Stepwise mutation of a nanobody against a BolA family protein

A glutamine on one strand of the target lay within reach of more than one loop of the nanobody, offering backbone groups for hydrogen bonding and a side chain to pack against. The target was a BolA protein family transcriptional regulator from Gammaproteobacteria, possibly represented here by a single domain, and the binder was a 121-residue nanobody (VHH). All structures and binding outcomes described here came from computation, and none was measured.

The target had the sequence: MTKDQIRDLIQAGLPNAQVDVRGDDGQHFEAVVICPDFAGKMPIAQHRMVYATLGDKMGRDIHALQLTTRAAP

The starting binder had the sequence: QVQLVESGGGLVQAGGSLRLSCAASGFTISTGIVAWYRQAPGKEREWVAAINGGNGSTRYADSVKGRFTISRDNAKNTVYLQMNSLKPEDTAVYYCNVARISRSFTIEEYWGQGTQVTVSA

Here is the predicted structure of the unmutated complex.
Amino acid sequence: MTKDQIRDLIQAGLPNAQVDVRGDDGQHFEAVVICPDFAGKMPIAQHRMVYATLGDKMGRDIHALQLTTRAAP
Amino acid sequence: QVQLVESGGGLVQAGGSLRLSCAASGFTISTGIVAWYRQAPGKEREWVAAINGGNGSTRYADSVKGRFTISRDNAKNTVYLQMNSLKPEDTAVYYCNVARISRSFTIEEYWGQGTQVTVSA
Repeated sequence: MTKDQIRDLIQAGLPNAQVDVRGDDGQHFEAVVICPDFAGKMPIAQHRMVYATLGDKMGRDIHALQLTTRAAP
Repeated sequence: QVQLVESGGGLVQAGGSLRLSCAASGFTISTGIVAWYRQAPGKEREWVAAINGGNGSTRYADSVKGRFTISRDNAKNTVYLQMNSLKPEDTAVYYCNVARISRSFTIEEYWGQGTQVTVSA
């Protein structure tokens, strides 16, 4: 998958979020996700919400994805 | 330099309405998320509402759903909070917050100075 495909999937699953993804080698990706829906949630719960947007593609089509999440509005 | 200026606060009777504004400079609101927070005396700051400046998507805290509406005017670089059916428990200083993902892949976040809202019984 490309970084743009990953960004689009996360954005589709979290419409209120701002999402950016980088990954120059197409293998190791980083995503930053700012989403109001993260308010009051622990970081592990925030990360699970992002992973849920990717479904089974995480591990199949996405080799490695590091997440930074913030509940900023 | 980024500045956020809140306005529109004041004293209002319960059941009344106010419209808050957050005018931004040095930050283009369409590139980030804009939110309102509030802090009552002796309480922790709590999130109220947020809008994605790019796509207009909104979210609200349960305590304000159906009463408050967040909106934006990207041409004026301003976000609004329309507060209807105000209650004494809405009394607080209301803060505007903006956040975006920077070109260096970090989170930029800025706060305004706040505007007082007082709702009398």

Residues were numbered sequentially along each chain, without an antibody numbering scheme. In the starting model, the binder's CDR3 lay across the target's strands, with Ile101, Phe105 and Ile107 all touching target Val32. CDR1 met target Gln18, the glutamine in question, and CDR2 followed the target loop from Pro15 to Ala17. Each step mutated the baseline, meaning the best design so far, and was compared with it.

The first step introduced Ala35→Asp in the binder's CDR1, where the alanine had no persistent contact with the target. This variant of the binder was predicted to keep about the same affinity. The aspartate found no lasting partner either, which probably explained why a new charge mattered so little. The starting design remained the baseline.

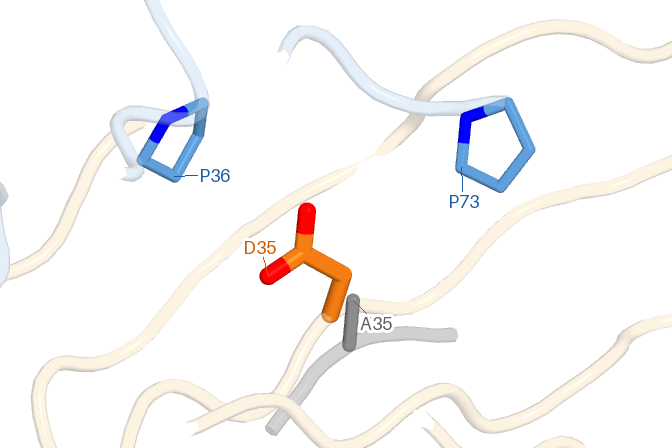
Binder mutation Ala35→Asp is shown with target Pro36 and Pro73, with the old side chain in gray, the new one in orange and target residues in blue. In every panel, a dashed line is a polar contact in that particular model; the text goes by what most predictions agree on, which may be fewer bonds.

The second step combined Gly32→Trp in CDR1 with Ala50→Gly in CDR2. Binder Gly32 had only grazed target Gln18, while Ala50 had rested against target Pro36. Predicted target engagement was reduced relative to the baseline, and neither mutation was kept. The variant could not be placed reliably on the target, so its contacts were unknown. A bulky indole might have crowded the space near the glutamine, or removing the alanine's methyl group might have loosened the packing, but the two effects could not be separated.

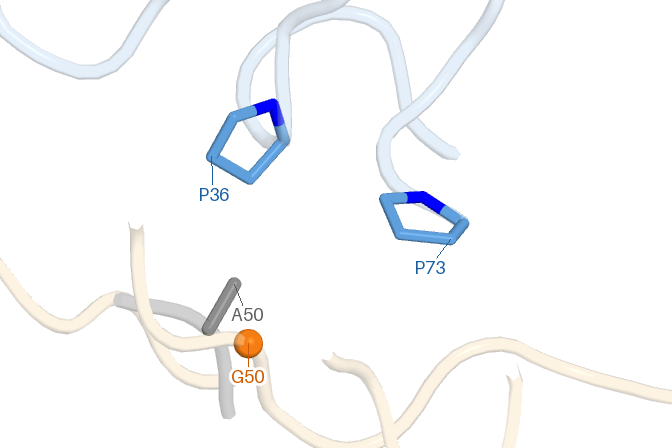
Binder mutation Ala50→Gly is shown with target Pro36 and Pro73.

The third step paired Asn55→Met in CDR2 with Phe105→Trp in CDR3. The asparagine had formed a hydrogen bond to the backbone of target Pro15, and the phenylalanine had covered target Asp20, Val21, Arg22, Glu30, Ala31 and Val32. Once these mutations were introduced, the nanobody became a far weaker binder in the prediction, and they were discarded. No dependable model of the complex emerged. Methionine lacks the amide of asparagine, and tryptophan needs more room than phenylalanine, so either could have been responsible.

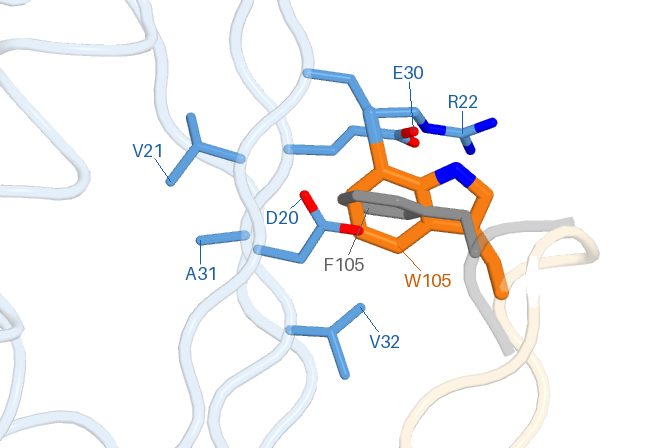
Binder mutation Phe105→Trp is shown with target Asp20, Val21, Arg22, Glu30, Ala31 and Val32.

The fourth step made Arg59→Tyr in CDR2 and Ile101→Thr in CDR3. The arginine had lain against target Asn16, Pro36 and Asp37, forming a salt bridge with the aspartate. The isoleucine had contacted target Gln18, Val19, Asp20, Val32 and Ile34, with a backbone hydrogen bond to Gln18. The variant was predicted to lose much of its affinity and was set aside. Its position on the target was uncertain. Loss of the positive charge was one plausible cause, and a smaller, more polar residue on a partly hydrophobic surface was another.

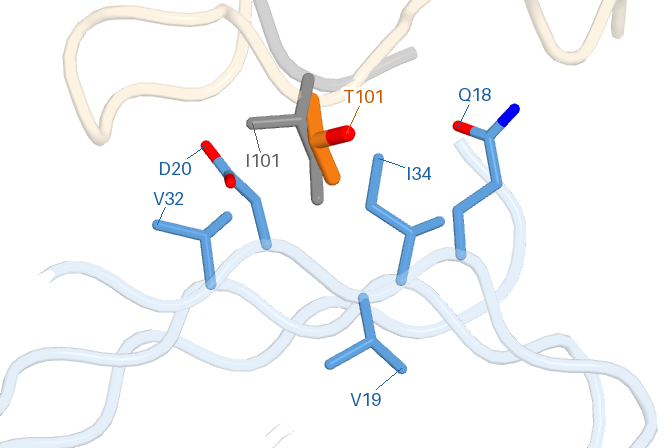
Binder mutation Ile101→Thr is shown with target Gln18, Val19, Asp20, Val32 and Ile34.

In the fifth step, the binder received Ile33→Tyr and Arg59→Lys. The CDR1 isoleucine had nestled among target Ala17, Gln18, Ile34 and Pro36, and the arginine had paired with target Asp37. The computed effect on target engagement was a large reduction, so the baseline stood. The new contacts could not be assigned. Because lysine is also cationic, retaining that charge was evidently not enough in this pair. The tyrosine might have been too large, or the lysine unable to reproduce the reach and hydrogen bonding of arginine.

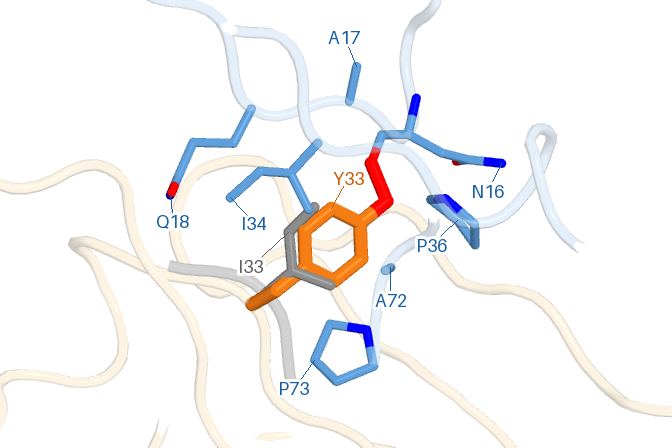
Binder mutation Ile33→Tyr is shown with target residues including Ala17, Gln18, Ile34 and Pro36.

The sixth step brought Asn55→Leu and Phe105→Tyr into the binder, replacing the amide that bonded to target Pro15 and the ring that lay over target Val21, Val32 and their neighbours. With both in place, the nanobody was expected to bind far more weakly, and neither was retained. The prediction gave no trustworthy arrangement of the two proteins. Leucine cannot form a side-chain hydrogen bond, and the tyrosine hydroxyl might have been costly to bury, although neither explanation was tested alone.

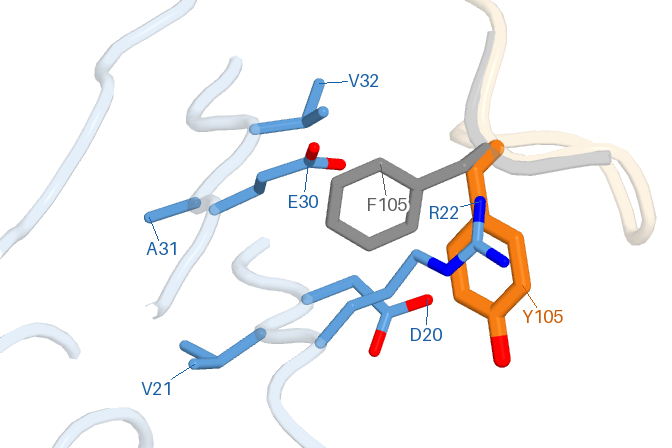
Binder mutation Phe105→Tyr is shown with target Asp20 to Arg22 and Glu30 to Val32.

The seventh step made a single binder mutation, Asn55→Gln, lengthening by one methylene the side chain that bonded to the backbone of target Pro15. This variant lost predicted affinity and was not carried forward. The glutamine merely brushed target Gln11, Pro15 and Ala17, and the hydrogen bond was gone. Since the amide was preserved, the result suggested that the shorter asparagine held it at a more suitable distance from the target loop.

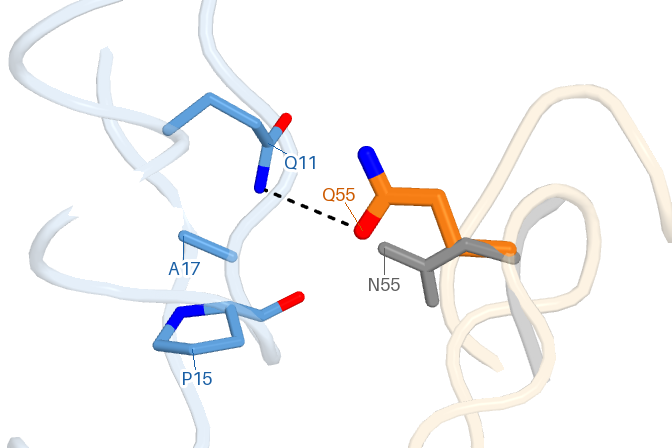
Binder mutation Asn55→Gln is shown with target Gln11, Pro15 and Ala17.

The eighth step joined Arg59→Phe with Phe105→Ile in the binder. The arginine had touched target Asn16, Pro36 and Asp37, and the phenylalanine had spanned the target strands bearing Val21 and Val32. Modelled engagement was greatly reduced relative to the baseline, which was left unchanged. No reliable contacts could be read from the model. The loss might have reflected the missing polar interactions of arginine, the exchange of a broad, flat ring for a branched side chain, or both.

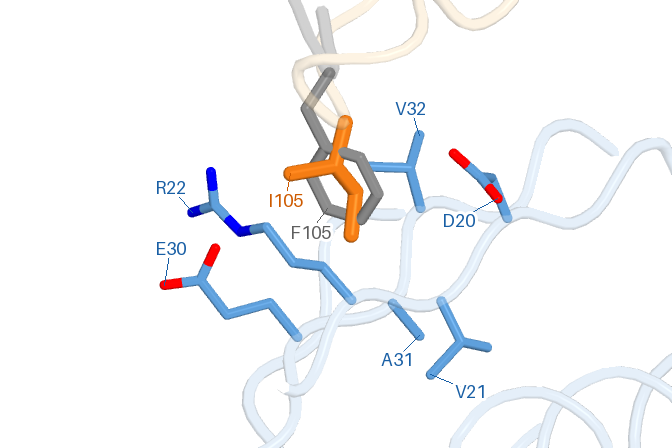
Binder mutation Phe105→Ile is shown with target Asp20 to Arg22 and Glu30 to Val32.

The ninth step placed Ile101→Lys and Phe105→Leu in CDR3, where the original residues had covered adjoining patches that shared target Asp20 and Val32. Once they were introduced, the design became a much weaker predicted binder and was dropped. Its binding mode was unresolved. A charge beside target Val32 and Ile34 would probably have been unfavorable, despite the nearby aspartate, and leucine might have covered less surface than the ring.

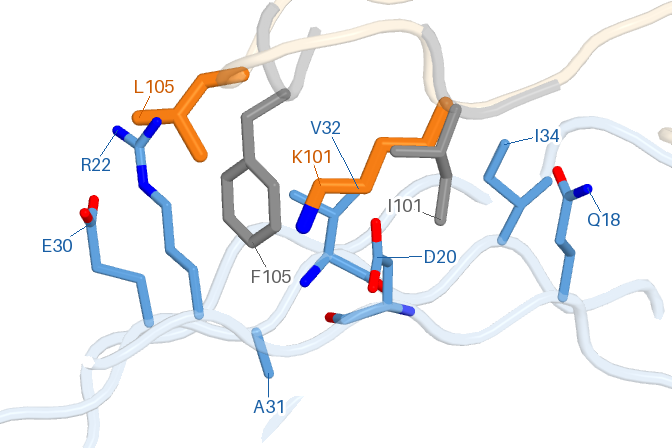
Binder mutations Ile101→Lys and Phe105→Leu, superimposed on the baseline's pose, are shown with target residues including Gln18, Asp20, Val32 and Ile34.

The tenth step made Ile101→Leu and Phe105→Met, again replacing the binder residues that met over target Asp20 and Val32. The variant was computed to lose affinity, and the baseline was kept. It too lacked a well-defined placement on the target. The loss was less severe than with the lysine and leucine pair, perhaps because both positions stayed nonpolar, but it implied that shape also mattered at one or both.

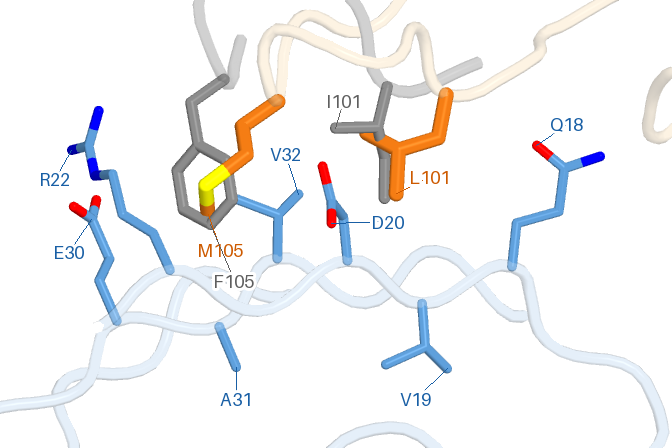
Binder mutations Ile101→Leu and Phe105→Met are shown with target residues including Val19, Asp20, Arg22 and Val32.

The eleventh step introduced Gly53→Ser in CDR2, at a glycine with no sustained target contact. Predicted engagement was greatly improved, and the variant became the baseline. The serine itself only skimmed target Gln18, but the surrounding interface shifted. Binder Ser30 and Gly32 gained backbone hydrogen bonds to that glutamine in place of the one from binder Thr31, and binder Ile33 reached target Ala72. Packing was lost between binder Ala50 and target Pro36, and between binder Arg59 and target Asp37. Serine restricts a backbone more than glycine does, so it might have steadied CDR2 and helped the neighbouring CDR1 settle against the strand.

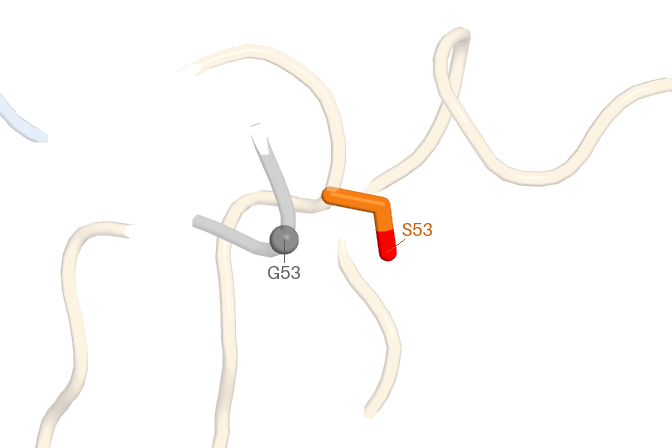
Binder mutation Gly53→Ser is shown, with no target residue near enough to be drawn.

The twelfth step combined Ser57→Tyr in CDR2 with Ala99→Gln in CDR3. In the new baseline, that serine had made only glancing contact with target Pro15 and Asn16, and the alanine had sat against target Ile34. With these mutations, the nanobody became a tighter binder in the prediction, and both were carried forward. The tyrosine lay against target Pro15 and Asn16, while the glutamine kept the Ile34 contact and added a hydrogen bond to the backbone of target Ala71. Each larger side chain appeared to bridge a gap, though their separate contributions were unknown.

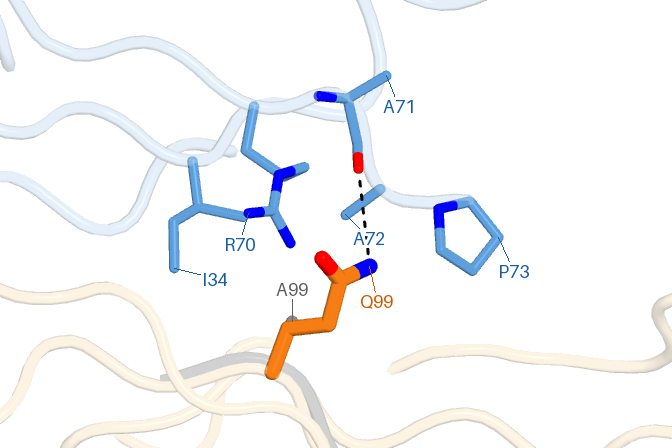
Binder mutation Ala99→Gln is shown with target Ile34, Arg70, Ala71, Ala72 and Pro73.

The thirteenth step made Gly54→Lys in CDR2 and Thr106→Glu in CDR3. The glycine had lightly touched target Gln18, and the threonine had no regular partner on the target. The variant kept roughly the same predicted affinity and did not replace the baseline. The lysine lay close to target Arg7, another positive charge, and the glutamate made no stable contact. Both mutations might have been nearly neutral, or their effects might have cancelled.

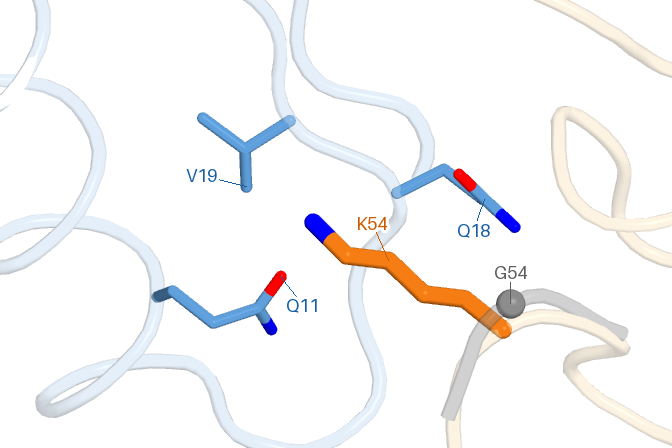
Binder mutation Gly54→Lys is shown with target Gln11, Gln18 and Val19.

The fourteenth step paired Gly54→Lys with Ser102→Thr in the binder. As before, the glycine had grazed target Gln18, while the CDR3 serine had no consistent target contact. Computed engagement improved relative to the baseline, and both mutations were adopted. The lysine again sat near target Arg7 and the threonine found no steady partner, so the contacts did not explain the gain. The β-branched threonine might have stiffened CDR3 beside binder Ile101, but neither mutation was examined alone.

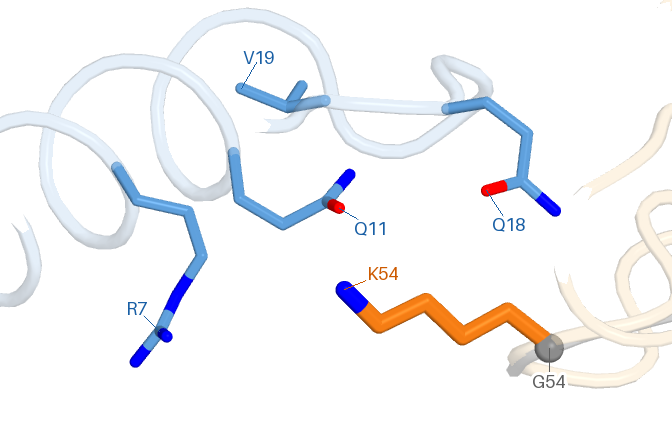
Binder mutation Gly54→Lys is shown with target Arg7, Gln11, Gln18 and Val19.

The fifteenth step introduced Arg59→Val in CDR2. In the baseline at that point, the arginine rested on target Pro36 and formed a hydrogen bond to the backbone of target Pro73. Once valine was introduced, the design was predicted to be a far weaker binder, and the arginine was retained. The variant had no credible bound structure. Valine is short and nonpolar and presumably could not reproduce those contacts. This single mutation also suggested that removing the arginine had contributed to the earlier paired losses, although its partners had then been partly different.

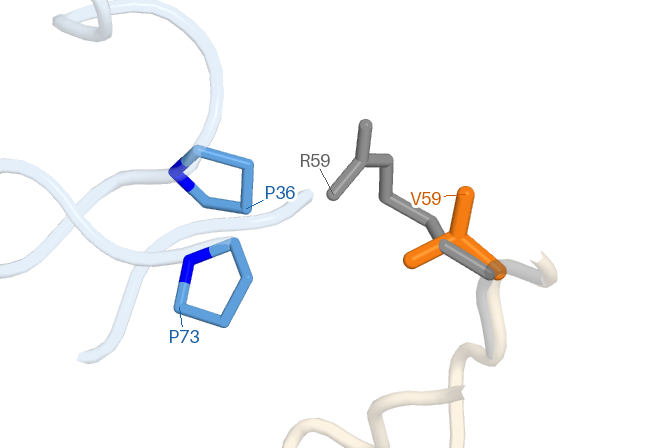
Binder mutation Arg59→Val, superimposed on the baseline's pose, is shown with target Pro36 and Pro73.

The sixteenth step combined Thr31→Tyr in CDR1 with Lys54→His in CDR2. The threonine had made marginal contact with target Gln18, and the lysine had been near target Arg7. The variant was predicted to lose affinity and was not kept. Both new rings only brushed target Gln18. Removing the like-charge pairing thus brought no net benefit in this combination, and the contacts offered no clear reason for the loss.

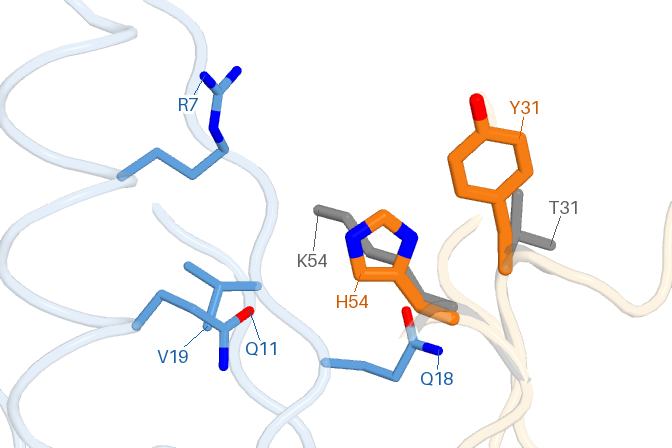
Binder mutations Thr31→Tyr and Lys54→His are shown with target Arg7, Gln11, Gln18 and Val19.

The best design overall came from the fourteenth step and carried Gly53→Ser, Gly54→Lys, Ser57→Tyr, Ala99→Gln and Ser102→Thr. Its interface was modelled with confidence, and its predicted binding was far better than that of the starting design.

Its sequence was: QVQLVESGGGLVQAGGSLRLSCAASGFTISTGIVAWYRQAPGKEREWVAAINSKNGYTRYADSVKGRFTISRDNAKNTVYLQMNSLKPEDTAVYYCNVQRITRSFTIEEYWGQGTQVTVSA

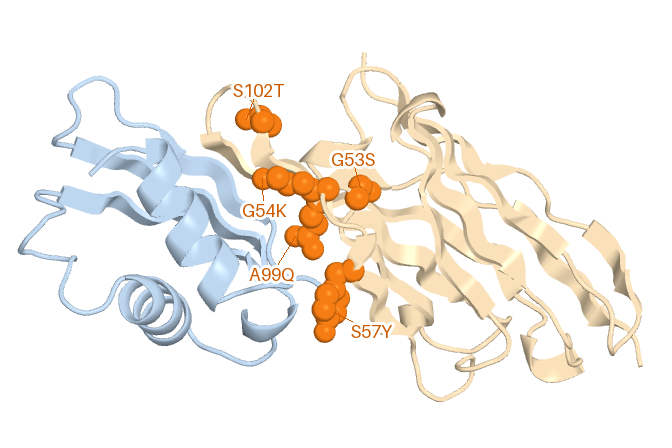
The whole final complex is shown with the target in pale blue, the binder in pale orange and the side chains that differ from the start as orange spheres.

Taken together, the predictions favored nonpolar cover for the target's strands and hydrogen bonds along their margin. Binder Ile33, Ile101, Phe105 and Ile107 covered the surface around target Val32 and Ile34. Target Gln18 was held by backbone hydrogen bonds from binder Ser30 and Gly32 and by binder Asn52, which also bonded to the backbone of target Asn16 and Ala17. Single mutations gave the clearest preferences in the binder: serine over glycine at position 53, the short amide of asparagine at 55, and the long, hydrogen-bonding arginine at 59. An aromatic Tyr57 with a polar Gln99 was favored only as a pair, as was Lys54 with Thr102.

The predictions disfavored lengthening binder Asn55 or replacing Arg59. Every variant that altered binder Ile33, Ile101 or Phe105 also fared worse, even with conservative replacements, as did those with large rings at positions 31 or 32, although each of these carried a second mutation. The favored binder therefore kept its isoleucines and phenylalanine on the strands and differed from the start only in the loop positions around them.